# Substitutions in a minibinder against a Streptomyces CdiI domain protein

The binder covered a largely helical face of a CdiI immunity protein domain-containing protein from an unclassified Streptomyces, where aliphatic side chains and threonines lay among charged residues.

Target sequence: MATELTGTTALDQCLNNLRDIYFKMMEPPGLRKYFYDEVPCPEAEIERDRVLLLAETLADVLETGLMTTRRIPDTESVGDWRDYCLFIRRHSPVVRDLLVEHPAWWPELRQLEEDECPALEPSSAPSPDDINA

Starting binder, 64 residues forming two helices joined by a loop: MKDIRKFIAKLDDEKYKEFMEKHSQTIKKILKSFGQDSEDDAETLRELRKSIREFKKMFRKFER

Folding the sequences together gives this model.
Amino acid sequence: MATELTGTTALDQCLNNLRDIYFKMMEPPGLRKYFYDEVPCPEAEIERDRVLLLAETLADVLETGLMTTRRIPDTESVGDWRDYCLFIRRHSPVVRDLLVEHPAWWPELRQLEEDECPALEPSSAPSPDDINA
Amino acid sequence: MKDIRKFIAKLDDEKYKEFMEKHSQTIKKILKSFGQDSEDDAETLRELRKSIREFKKMFRKFER
């Protein structure tokens, strides 16, 4: 019923989807760099299409999670989700280009504002496991 | 925490569950087929974005 849509429960499905995408990034030949390391989208047609497909899928999952966080109290899990979205936006040229090219597709992700002070600099790149739920 | 129940009660929980189930299934489909049929993948992504837009219309009830 309605009470089962608590913050942790609502985000669990988003986190599962994000983890699936993260594992896809890790499969050979490895697409993680296009989202974490500021590597531009490749020019070769087949690799480019794969990166674009994954980028669009990732943007959809991030957007859905941001929509979900608006329904719940501002908890640590909400902050972690926002931080991950900002990290991807900062470190993925392909995602940034999609947000510019399609401003109506992911408005929450595009308009997400950085907090006034980053909580902590991550010592390593974040992963879905870094998001508390 | 009391306000989370009021917030959720303003949404149709059944529609939210339906959305999330479809969203998850669509993502699994894309990742399983990953690039084997680029036209089908593109169509699937369009339907996913369309469903997200419809879900956002439900949220407009919370704006003043």
């Amino acid at each position: 019923m309605a009470t089962e849509l608590t913050g942790t429960t609502a985000l669990d499905q988003c986190l599962n989807n994000l983890r699936d995408i993260y594992f896809k990034m890790m499969e050979p030949p490895g697409l993680r760099k296009y989202f974490y390391d500021e590597v531009p989208c490749p020019e070769a047609e087949i690799e480019r299409d794969r990166v674009l497909l994954l980028a669009e899928t990732l943007a959809d999952v991030l957007e859905t999670g941001l929509m979900t966080t608006r329904r719940i109290p501002d908890t640590e899990s909400v902050g972690d989700w926002r931080d991950y979205c900002l990290f991807i936006r900062r470190h993925s040229p392909v995602v940034r280009d999609l947000l510019v090219e399609h401003p109506a597709w992911w408005p929450e992700l595009r308009q997400l504002e950085e907090d006034e002070c980053p909580a902590l600099e991550p010592s390593s790149a974040p992963s879905p496991d870094d998001i508390n739920a | 925490m009391k306000d989370i129940r009021k917030f959720i009660a303003k949404l149709d929980d059944e529609k939210y569950k339906e959305f999330m189930e479809k969203h998850s299934q669509t993502i699994k489909k894309i990742l399983k087929s990953f690039g084997q049929d680029s036209e089908d993948d593109a169509e699937t992504l369009r339907e996913l974005r369309k469903s997200i837009r419809e879900f956002k219309k439900m949220f407009r009830k919370f704006e003043r």

All structures and effects here came from computation, and none from experiment. Each step altered the template, meaning the best binder so far, and substitutions were carried forward only when predicted to improve on it.

## Step 1: M20Q+S24F

In the binder's first helix, M20 packed against target Q13, C14 and T64, while S24 hydrogen-bonded to target N17. With M20Q+S24F, predicted affinity fell. No reliable pose emerged, perhaps because glutamine packed less well than methionine or phenylalanine could not replace the serine's bond.

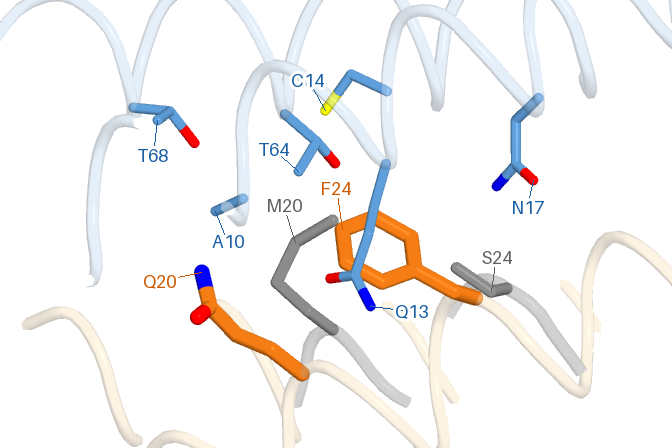
M20Q+S24F near target Q13, C14, N17 and T64, with old side chains gray, new ones orange and target residues blue. Each close-up shows one of several predicted models, with close polar atoms joined by dashes; a bond that most other predictions lack is treated as absent in the text.

## Step 2: F7V+Y16A

Binder F7 had no lasting target contact, whereas Y16 lay against target L5, T68 and R71 and hydrogen-bonded to T68. Carrying F7V+Y16A, the modelled complex appeared less stable than the template's. Its arrangement was uncertain, but alanine could supply neither the ring nor the hydroxyl, a plausible cost.

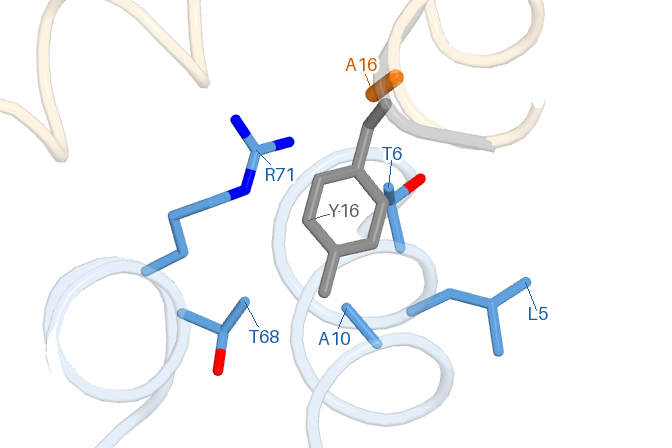
Y16A near target L5, T68 and R71.

## Step 3: I27A+F34Y

Binder I27 touched target N17, T57 and V61, and F34, in the loop, nestled among target K24, L31, R50, L53 and L54. For I27A+F34Y, predicted affinity was far lower, with no dependable pose. Alanine may have left a gap, or the added hydroxyl may have suited the leucine-rich site poorly.

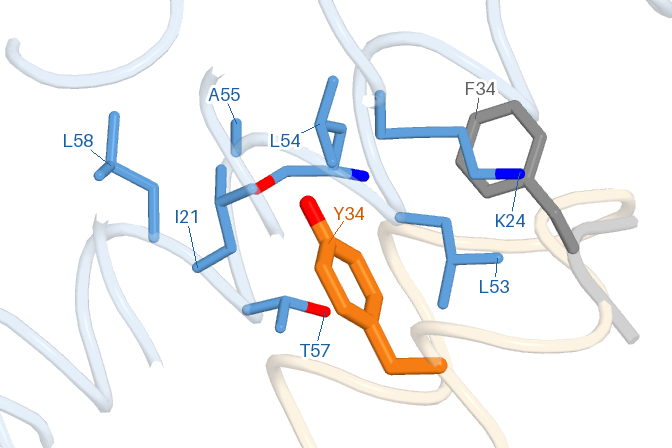
F34Y, overlaid on the template's pose, near target I21, K24, L53 and L54.

## Step 4: Y16N+K17P+F59L

Binder Y16 engaged target L5, T68 and R71, K17 grazed target M1, and F59, on the second helix, leaned on target R71. These substitutions sharply reduced predicted affinity and left the placement unresolved. Losing the tyrosine ring and putting proline inside a helix were both likely liabilities.

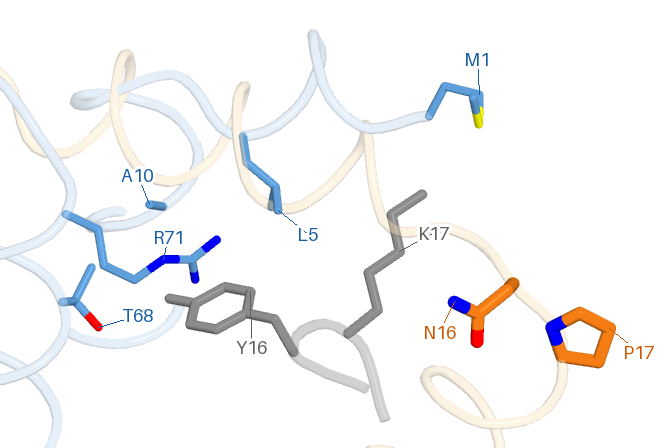
Y16N+K17P, overlaid on the template's pose, near target M1, L5, T68 and R71.

## Step 5: H23F+F59L

Binder H23 sat over target D60, V61 and T64, and F59 against target R71. With H23F+F59L, the modelled complex appeared more stable, and this became the template. F23 kept the histidine's partners, plausibly covering the valine and the threonine methyl better with its nonpolar ring. L59 retained R71 and added target M67, which binder F19 now reached too. Either substitution could have produced the gain.

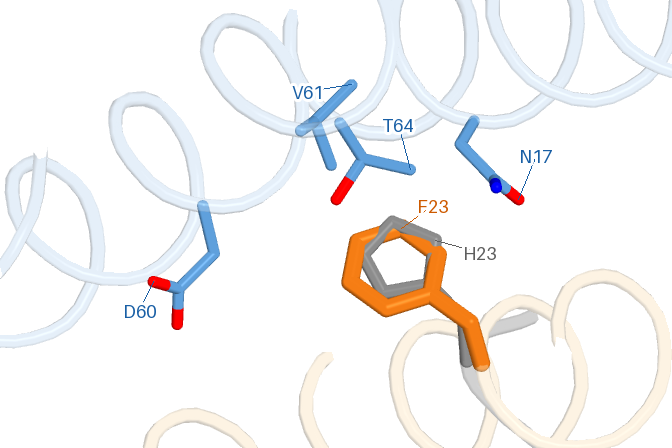
H23F near target D60, V61 and T64.

## Step 6: E21Q+F23M+F34A

Binder E21 only brushed target Q13, F23 covered target D60, V61 and T64, and F34 occupied the site around target L53 and L54. This variant's predicted affinity was far below the template's, and it found no convincing pose. Removing two well-packed rings probably mattered more than neutralizing a marginal glutamate.

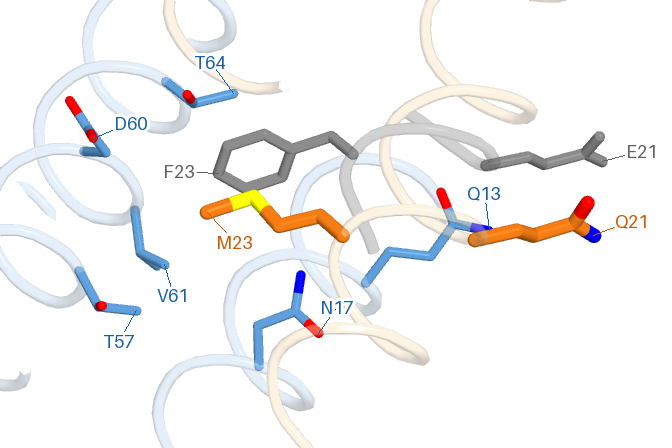
F23M+E21Q near target Q13, D60, V61 and T64.

## Step 7: Y16F+E63K

Binder Y16 packed against target A10, M67, T68 and R71 and hydrogen-bonded to T68, backbone included, while binder E63 paired with target R70. Y16F+E63K lowered predicted affinity. F16 still packed against target T6, A10, T68 and R71 but lacked the hydroxyl, and K63 made no lasting contact. Either lost polar interaction could have been responsible, and binder F19 and L59 also left target M67.

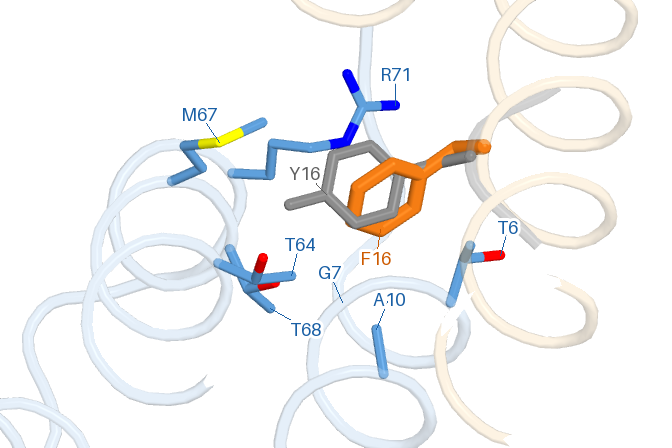
Y16F near target T6, A10, T68 and R71.

## Step 8: K28A+R49F

Binder K28 skimmed target D20, while R49 formed a salt bridge with target E56 and lay against target W105 and W106. Carrying K28A+R49F, the modelled complex appeared less stable. The binder shifted, A28 lost touch, and F49 settled against target L53, E56 and T57. Binder R53 took over E56 and W105 and binder K56 paired with target D60, apparently without making up for the losses.

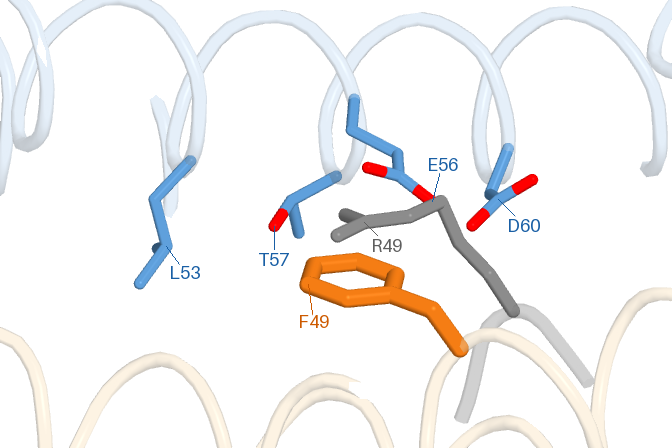
R49F near target L53, E56 and T57, with the template overlaid on the new pose.

## Step 9: Y16W+R49W

Binder Y16 hydrogen-bonded to target T68, and R49 paired with target E56. For Y16W+R49W, predicted affinity was much lower, and no trustworthy pose resulted. The tryptophans presumably offered too little in exchange for a hydroxyl and a positive charge.

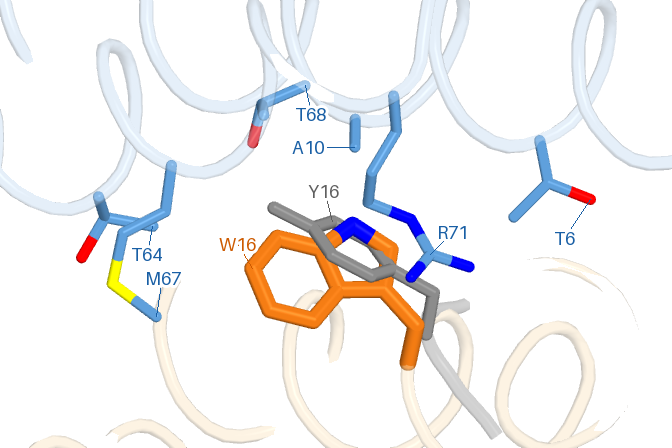
Y16W near target A10, M67, T68 and R71.

## Step 10: F19I+M20Q+S24E

Binder F19 touched target M67, M20 lay among target A10, Q13, C14 and T64, and S24 bonded to target N17. These substitutions cut predicted affinity steeply, leaving the binding mode undefined. Glutamine at position 20 again accompanied a loss, consistent with a nonpolar preference, although serine 24 was replaced both times too.

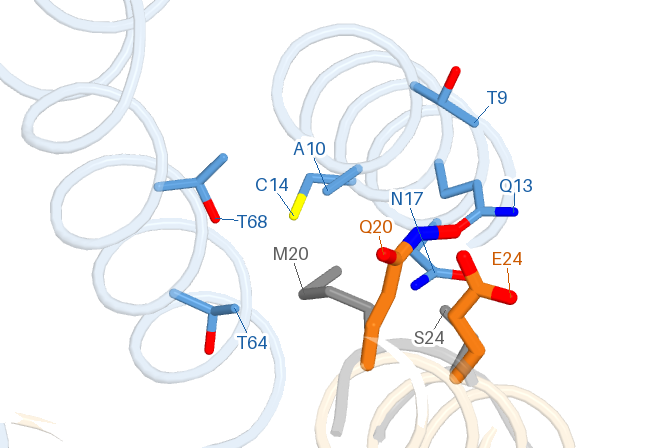
M20Q+S24E near target A10, Q13, C14, N17 and T64.

## Step 11: F23D+F55I

Binder F23 rested on target D60, V61 and T64, and F55 on target M67. With F23D+F55I, the modelled complex appeared far less stable and lacked a credible pose. Aspartate would have brought negative charge beside target D60 while uncovering V61, a likelier penalty than the hydrophobic exchange at 55.

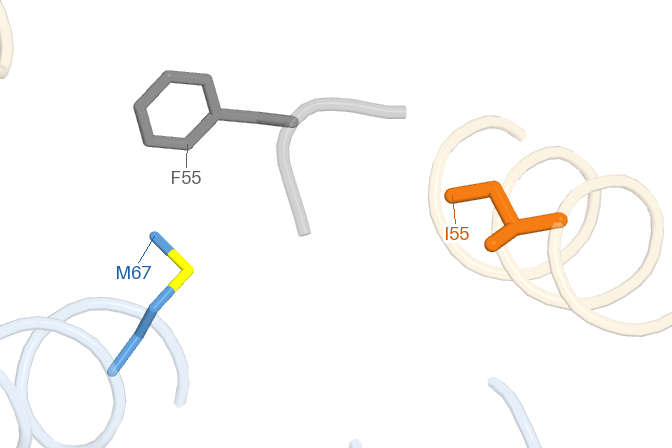
F55I, overlaid on the template's pose, near target M67.

## Step 12: Y16N+E21K

Binder Y16 spanned target A10, M67, T68 and R71, whereas E21 hardly reached target Q13. The variant had lower predicted affinity than the template. In a shifted pose, N16 merely grazed R71 and K21 stayed marginal, suggesting that asparagine was too short to replace the tyrosine.

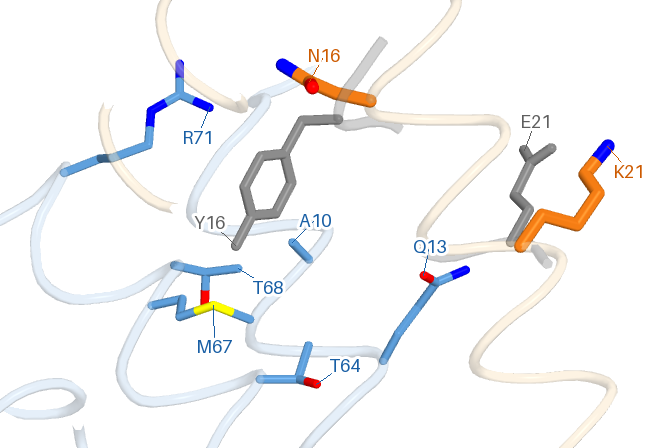
Y16N+E21K near target Q13, T68 and R71.

## Step 13: I30V+L45F+L59F

Binder I30 lightly touched target L53 and T57, L45 packed against target L53, E56 and T57, and L59 against target M67 and R71. With these substitutions, predicted affinity dropped. V30 packed against L53, but F45 kept only L53 and F59 only M67, so the rings may have fitted less well than the leucines.

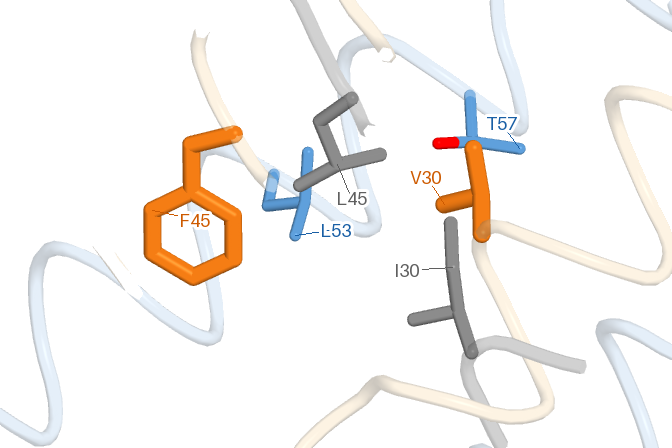
L45F+I30V near target L53 and T57, with the template overlaid on the new pose.

## Step 14: K2P+I52L+K57M

Binder K2 and K57 had no persistent target contacts, while I52 packed against target D60. Carrying K2P+I52L+K57M, the modelled complex appeared far more stable, and this became the template. The pose shifted, placing L52 against target E56 and T57. In the loop, binder D40 gained a salt bridge to target R50, and F34 a backbone hydrogen bond to target K24, though a few packing contacts disappeared. Leucine's different branching may have allowed this reseating, but P2 and M57, still out of contact, could have contributed indirectly.

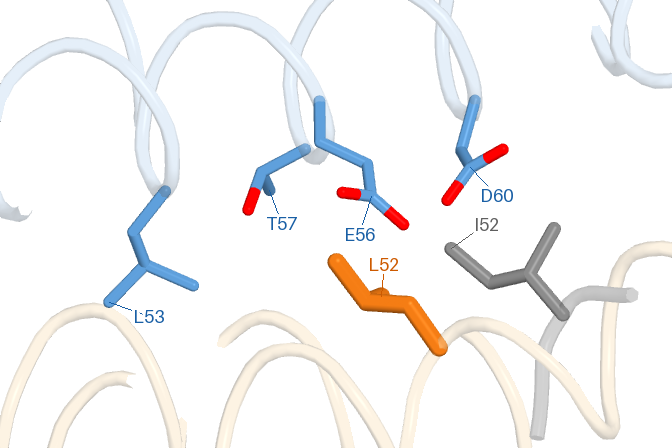
I52L near target E56, T57 and D60, with the previous template overlaid on the new pose.

## Step 15: I8A+K10N+R46K

Binder I8, K10 and R46 all lacked regular contact with the target. For I8A+K10N+R46K, predicted affinity was far lower. The new side chains made no stable contacts either, yet the pose moved, separating binder M20 from target C14 and I30 from target L53, and breaking F34's backbone bond. Direct contacts did not explain this; altered packing within the binder was one possibility.

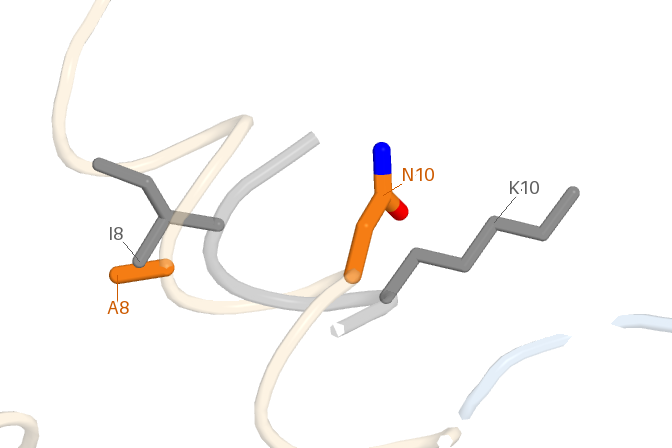
I8A+K10N, with no target residue near enough to draw.

## Step 16: F34Q+Q36R+R60F

Binder F34 packed among target K24, R50, L53 and L54, Q36 touched target E27, and R60 paired with target E63 beside target P107. These substitutions greatly weakened predicted affinity. Q34 kept the backbone bond to K24 but packed only against L53, R36 just brushed target E27 and P28, and F60 disengaged. The lost ring packing and salt bridge probably outweighed new contacts near the binder's N terminus.

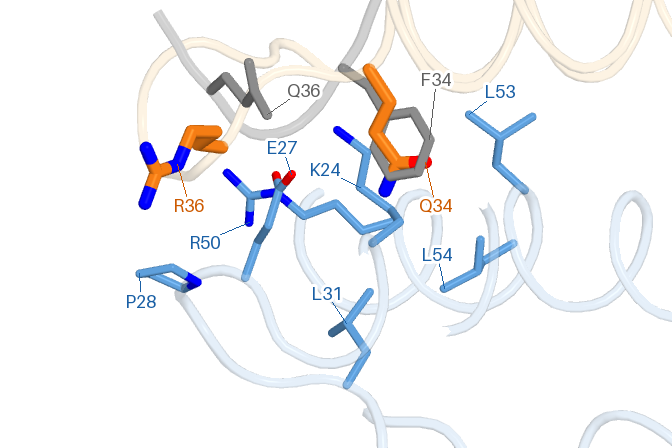
F34Q+Q36R near target K24, E27, R50, L53 and L54.

## Step 17: D13R+K56L

Binder D13 paired with target R71, while K56 bridged target E56 and D60 and lay against target W105 and W106. With D13R+K56L, the modelled complex appeared much less stable, and its geometry was uncertain. Arginine would have faced another positive charge and leucine left two carboxylates without their lysine, both plausible causes.

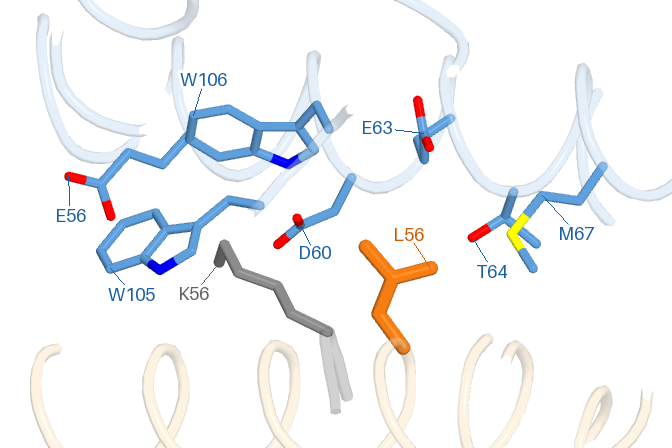
K56L near target E56, D60, W105 and W106.

## What the target wanted

The best design came from step 14 and carried K2P+H23F+I52L+K57M+F59L. It was predicted to bind far better than the starting binder, with a confidently modelled interface.

Final sequence: MPDIRKFIAKLDDEKYKEFMEKFSQTIKKILKSFGQDSEDDAETLRELRKSLREFKMMLRKFER

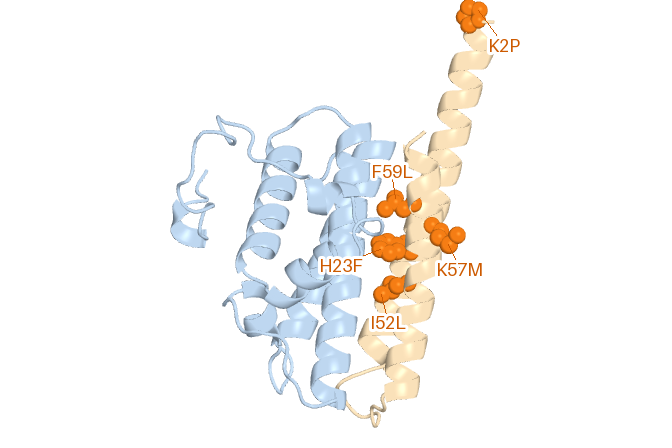
The final complex, with the target pale blue, the binder pale orange and side chains differing from the start as orange spheres.

Because substitutions always came in groups, each positional preference remained an inference. The predictions favored a nonpolar strip on the binder: M20 against target C14 and T64, F23 and I27 over target V61, and L31 against target I21, leading to F34 at target L53 and L54. Opposite these, the preferred second helix had leucines at binder positions 45, 48, 52 and 59.

Around that strip, the models favored specific polar partners. Binder Y16 offered a ring to target R71 and a hydroxyl to target T68, and S24 bonded to target N17. Acidic binder D12 and D13 met target R71, and D40 met target R50, while basic binder R49, K56 and R60 served the acidic row of target E56, D60 and E63.

The predictions argued against replacing binder Y16 or F34, even with other aromatics, making the strip smaller or more polar, and trading salt bridges for hydrophobic bulk or like charges. Even changes confined to residues away from the target could carry a large predicted cost.